# Fitting a minibinder to the sheet edge of a NifU-domain protein

An exposed β-strand offers backbone hydrogen bonds, but a partner that takes them must also accommodate the surrounding side chains. In the NIF system FeS cluster assembly NifU C-terminal domain-containing protein from Leptospirillum, that means a largely nonpolar strand flanked by acids and arginines, with a helix alongside. Every structure here is computed, and every verdict on binding comes from a predicted score, not a measurement.

Target sequence: MDEIFEEPDTDGSDFIESFYVSLSQIMDPIRCELILSGGDVRLAGVAADGRVIVRLMGSFTRSCEEKREVVSRIEGYLKERDNRVTAVLPVCPRPEETL

Starting binder, 87 residues: SPMEKNLRRIFKRIEKAVEAIEKLPNGPYTLMFYFEFPSGKLVGLFLNINDSKSPHGFSSIEDAKEFVRMLAREGRIELVKIKLIKQ

Predicted starting complex, target first:
């Protein structure tokens, strides 16, 4: 337990945690919209430069055009609610996981 | 290669963290892994443990590892912190 929770203090870790907490709360409403449309989005990671890594799920992962549209929608949504957001990057599921 | 040796060390630490948390009776848990580039840039990745219904994070250690490989292509990364985030 102790050895897996290393404690070197980094100033950026507070930023990352604050960013994660804010985004996880902000994302709940857009997740509801996407779930109703047969999809989902989940927060996978955040970077200190404002990049937000999301995992896309469901029906809109079938098409590159739908993925781009959904990512653009998510990015606009998050930028309006947290000015630290600079971009949203999708993580594609492996083919085996979608089938 | 130096990148692969570094990645193997990172993956071992991730695996060890996941194994330790999977044994805990309570859940669900999220592990946050903090990676630092030589520039000082920090990236946090989130991995869910013992809860396939968790709203956020990677749900598979293999997917998280694949993304870490992608980060390592941007530059030499160090895993500088592992934090357990409670639900």

In the starting model, L42, G44 and F46 of the binder's second strand pair with the backbone of target A48, V46 and A44. The binder's loop at 55–58 continues the interface around target L43, while its first and third strands meet the target helix bearing S13, I16, E17 and Y20. Each mutant is compared with the current lead, initially this design.

## G57V and K81N

The G57V and K81N mutant underperforms in silico. Binder G57 originally bonds to the backbone of target L43, and K81, on the third strand, hydrogen-bonds to target S13. The mutant cannot be placed reliably, so there are no new contacts to read. Valine may not tolerate a loop conformation open to glycine, though the swaps are not separated here.

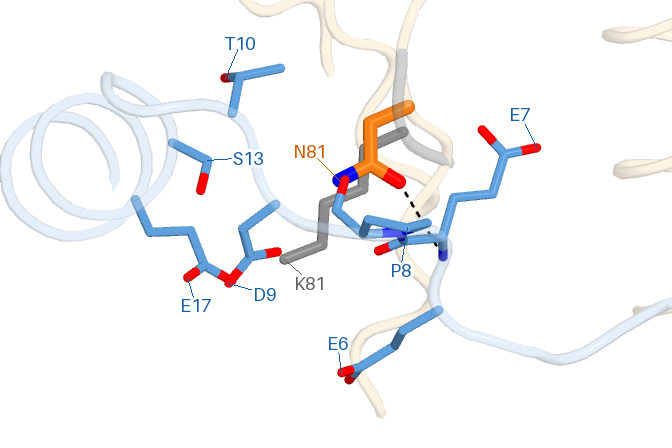
K81N near target S13 and E17, with the old side chain gray, the new one orange and target residues blue. Throughout, dashed lines are the polar contacts of just the one model drawn; the text follows the consensus of the predictions, so the two can differ.

## K41E

K41E, on the second strand, scores level with the current lead. The lysine forms a salt bridge with target D49 but lies near the positive target R51. Glutamate still touches D49, now acid against acid. With both charges on this patch, the swap plausibly trades one repulsion for another.

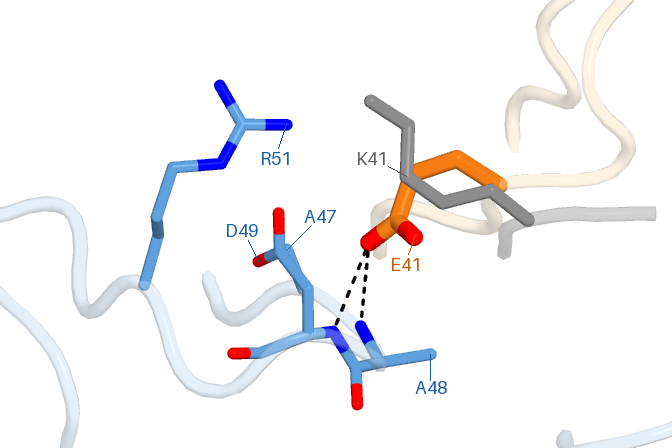
K41E beside target D49 and R51.

## L79F and I82V

Together, the third-strand swaps L79F and I82V have a neutral predicted effect. Binder position 79 makes no lasting target contact with either side chain. Binder I82 only grazes target F5, and valine likewise brushes F5 and E6.

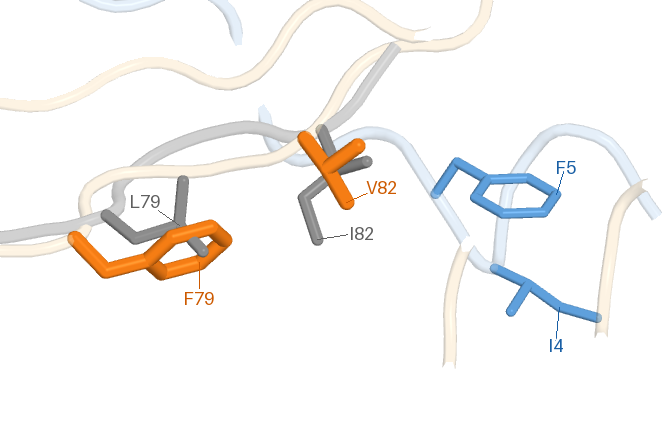
I82V and L79F, shown with target I4 and F5.

## M3L and V80I

Combining M3L in the first helix with V80I in the third strand leaves the score essentially unchanged. Both swaps preserve hydrophobic character, and neither position engages the target consistently before or after.

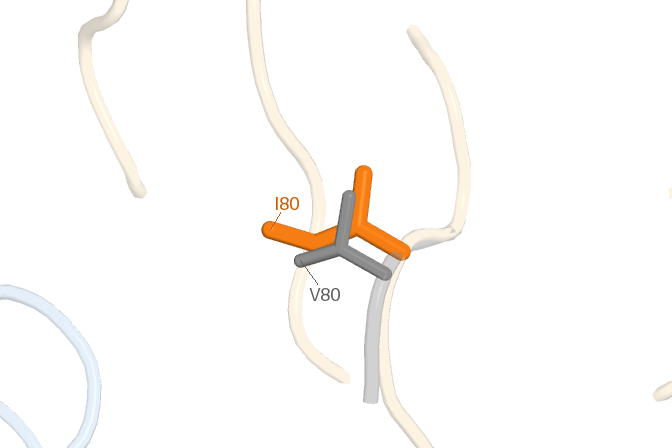
V80I, with no target residue near enough to draw.

## F46M

The F46M mutant performs about as well as the current lead in silico. On the second strand, phenylalanine lies against target Y20 and A44 through V46. Methionine retains only Y20 and loses the backbone bond to A44. New contacts from binder P55 to target R42 and binder G57 to target Y20 may compensate.

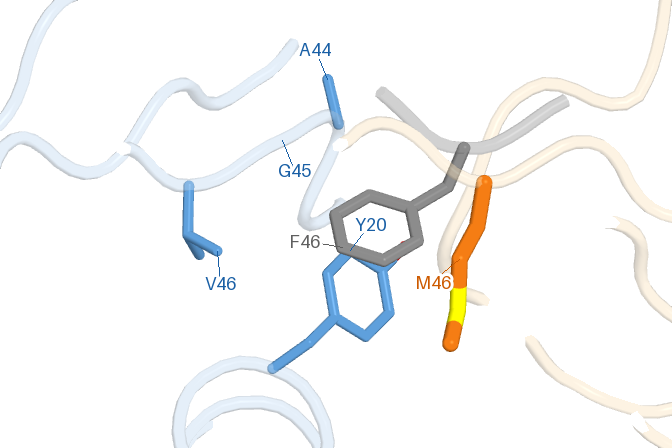
F46M among target Y20, A44, G45 and V46.

## K81T

K81T makes no appreciable difference by the score. The lysine's hydrogen bond to target S13 gives way to threonine packing against target P8, and binder F46 loses its packing with target A44. The S13 bond therefore looks dispensable, which casts suspicion on G57V in the earlier pair, although threonine is not asparagine.

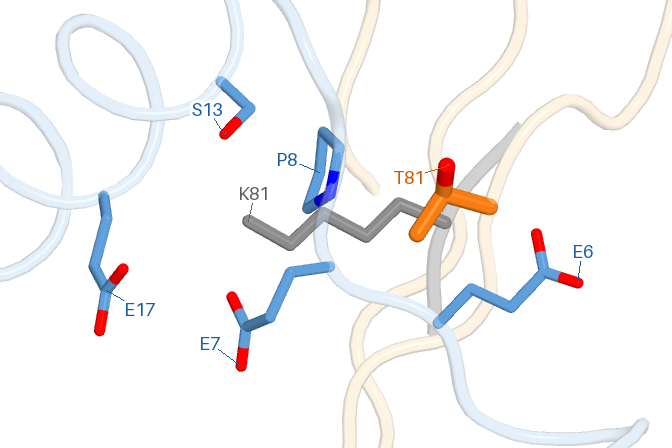
K81T with target P8, S13 and E17.

## K41N and I85M

The mutant carrying K41N and I85M scores far above the starting design and becomes the current lead. Binder N41 replaces the salt bridge with hydrogen bonds to both the side chain and backbone of target D49. Binder H56 also gains contact with target Y20.

A neutral amide can engage D49 without bringing a positive charge near target R51, which may explain why this mutant fares differently from K41E. Binder position 85, on the third strand, has no persistent contact before or after. N41 is thus the likelier contributor, but it is not isolated, and both swaps carry forward.

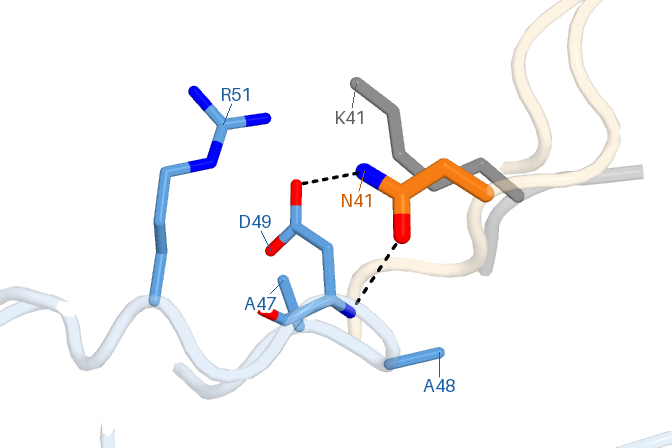
K41N alongside target A47, A48, D49 and R51.

## L42F and D63W

The predicted effect of L42F with D63W is negative. On the second strand, F42 keeps leucine's backbone bond to target A48 and its contacts with G12 and I16, adding S13. In the binder's second helix, W63 replaces an acid near target E97 and spreads over V91 through R94 and E97.

Despite the added surface, binder M32, P55 and H56 lose their packing with target E17, R31 and Y20, respectively. The bulkier rings may shift how the binder sits, but neither can be blamed alone.

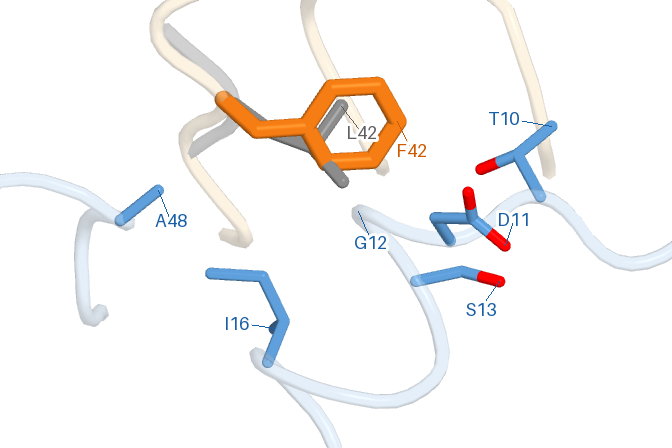
L42F near target G12, S13, I16 and A48.

## G44P and L45V

With G44P and L45V, both in the second strand, the mutant is far inferior by the score. Binder G44 normally pairs with target V46, while L45 only skims target A44 and G45. The mutant yields no trustworthy docked arrangement. Proline is the natural suspect, since it lacks an amide hydrogen and distorts strands, though L45V may contribute.

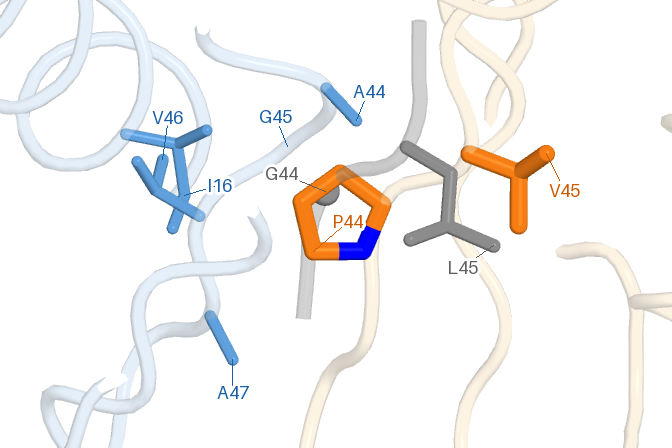
G44P and L45V with target I16 and A44 through A47.

## Y34L

Y34L outperforms the current lead in silico and is carried forward. On the first strand, leucine preserves tyrosine's contacts with target S13 and I16 but gives up the hydrogen bond to E17. Binder M85 now reaches that glutamate, and the backbone of binder G57 bonds to target Y20, while binder L42 and F46 shed some packing. A smaller nonpolar side chain perhaps lets the sheet settle better against the target helix.

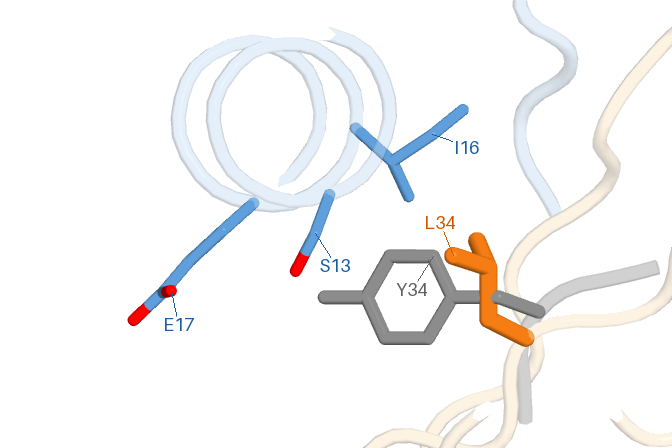
Y34L facing target S13, I16 and E17.

## G44L and D63G

G44L combined with D63G scores far below the current lead. Binder L44 keeps the backbone bond to target V46 and adds packing against I16, E17 and V46. Meanwhile, binder F46 loses target I16 and V46, and binder H56 loses target Y20.

The leucine seems to intrude on space that neighbouring side chains were using. Binder position 63 has no stable target contact in either model, but glycine could weaken its helix, so the cause remains unresolved.

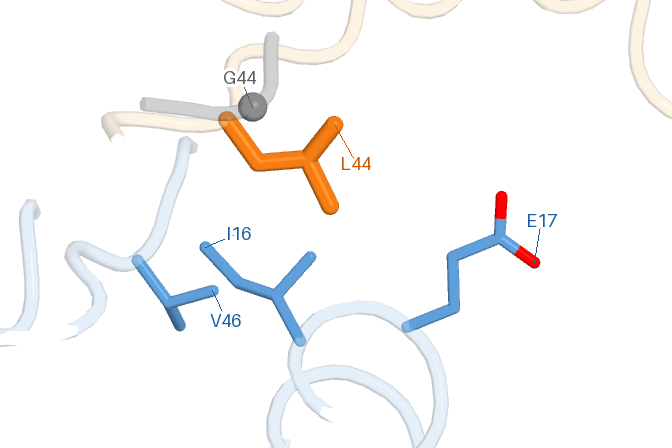
G44L amid target I16, E17 and V46.

## I21A

In silico, I21A is on a par with the current lead. Shortening this first-helix side chain removes most of its contact with target F5. Binder L24 and L84 meet that ring instead, suggesting that several nonpolar residues can serve here.

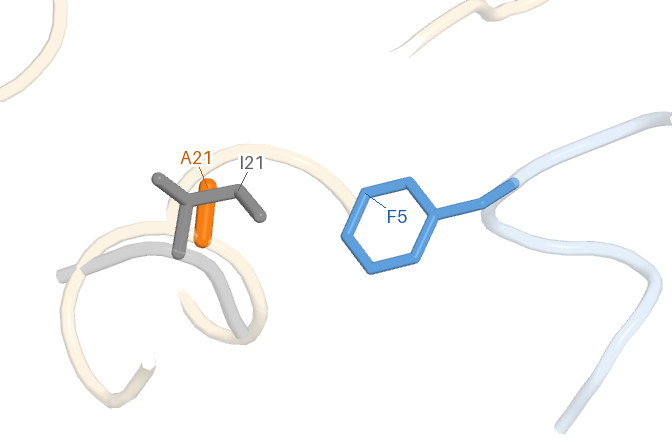
I21A next to target F5.

## A20V and N41H

Pairing A20V with N41H gives a mutant that is inferior by the score. In the first helix, binder A20 scarcely reaches target F5, whereas valine rests against target I4. Binder H41 touches target A47 through D49 and hydrogen-bonds to R51, but asparagine's bonds to D49 are gone. That loss is a plausible cause, although this pair cannot establish it.

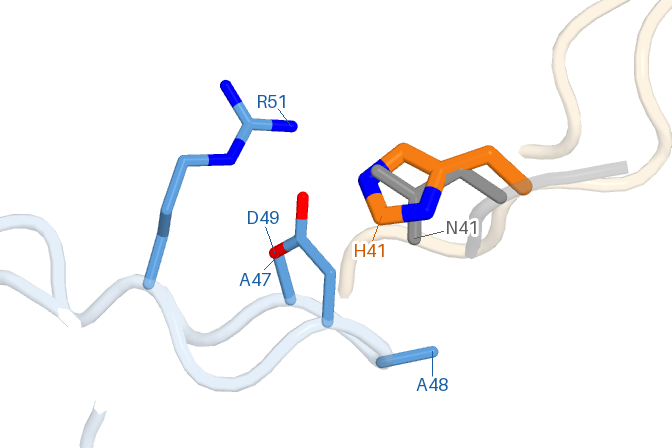
N41H with target A47, A48, D49 and R51.

## A17W

The predicted effect of A17W is negligible. Alanine in the first helix only brushes target I4, while tryptophan covers I4 and F5. As with I21A, the score seems indifferent to how the binder meets the target's N-terminal segment.

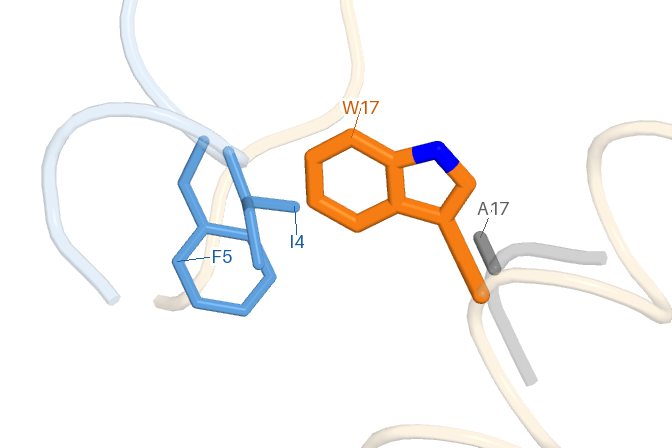
A17W beside target I4 and F5.

## N41H

On its own, N41H underperforms the current lead in silico. Histidine stays against target D49 without asparagine's hydrogen bonds, and binder H56 loses target Y20. This swap therefore needs no help from A20V to lower the score. Histidine is polar too, but its ring presumably cannot reproduce the amide's geometry.

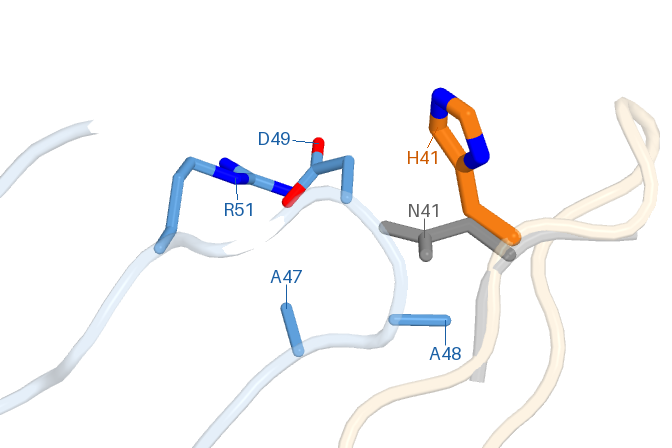
N41H near target D49 and R51.

## F67A

F67A is superior by the score and joins the current lead. Phenylalanine in the second helix contacts target A44, I53 and V91, of which alanine keeps only V91. Binder F46 regains its backbone bond to target A44 and its packing with G45, and binder H56 bonds to the backbone of target S24.

There are losses too: binder M32, F46 and H56 leave target E17, V46 and Y20, respectively. One reading is that removing the ring lets the strands pair more closely, which outweighs the lost packing.

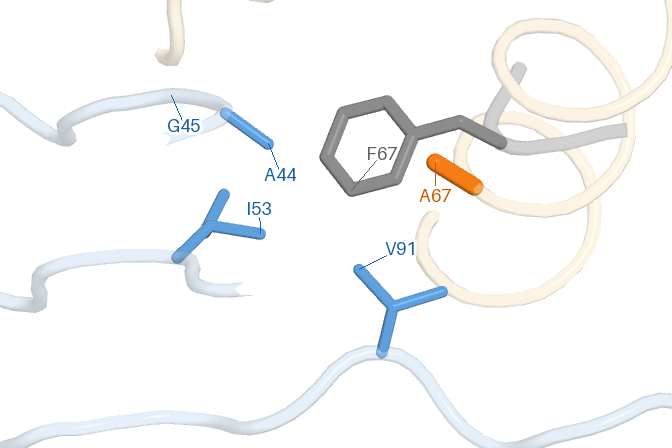
F67A opposite target A44, G45, I53 and V91.

## The resulting design

The best design overall carries Y34L, K41N, F67A and I85M. It scores far above the start, and its interface is predicted with confidence.

Final sequence: SPMEKNLRRIFKRIEKAVEAIEKLPNGPYTLMFLFEFPSGNLVGLFLNINDSKSPHGFSSIEDAKEAVRMLAREGRIELVKIKLMKQ

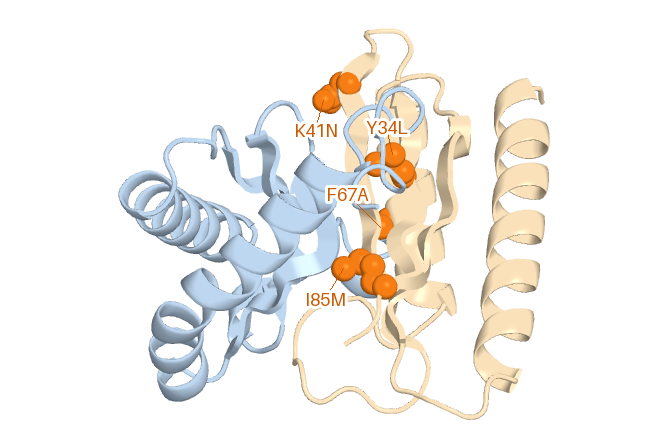
The whole final complex, with the target pale blue, the binder pale orange and side chains that differ from the start as orange spheres.

## What this target wants

The predictions favor a binder built on backbone pairing, with its L42, G44, F46 and G57 bonded to target A48, V46, A44 and L43. Binder P55, H56 and F58 add loop contacts at one end. At the other, asparagine is the preferred residue tried at binder 41, offering a compact, neutral partner for target D49.

Around that seam, the models prefer modest nonpolar side chains: leucine at binder 34 against target S13 and I16, and alanine at binder 67 against target V91. Binder 46 accepts phenylalanine or methionine. Binder K83 pairs with the target acids D14 and E17, and M85 also touches E17, though neither contribution is tested alone.

The predictions argue against a charge or histidine at binder 41. They also support keeping glycine at binder 44 and 57 and avoiding large aromatics at 42 and 63 together, with the caveat that this evidence comes from paired swaps. Extra packing on the target's N-terminal segment brings no predicted benefit. Throughout, leaving room for the strands to pair appears to matter more than adding contact.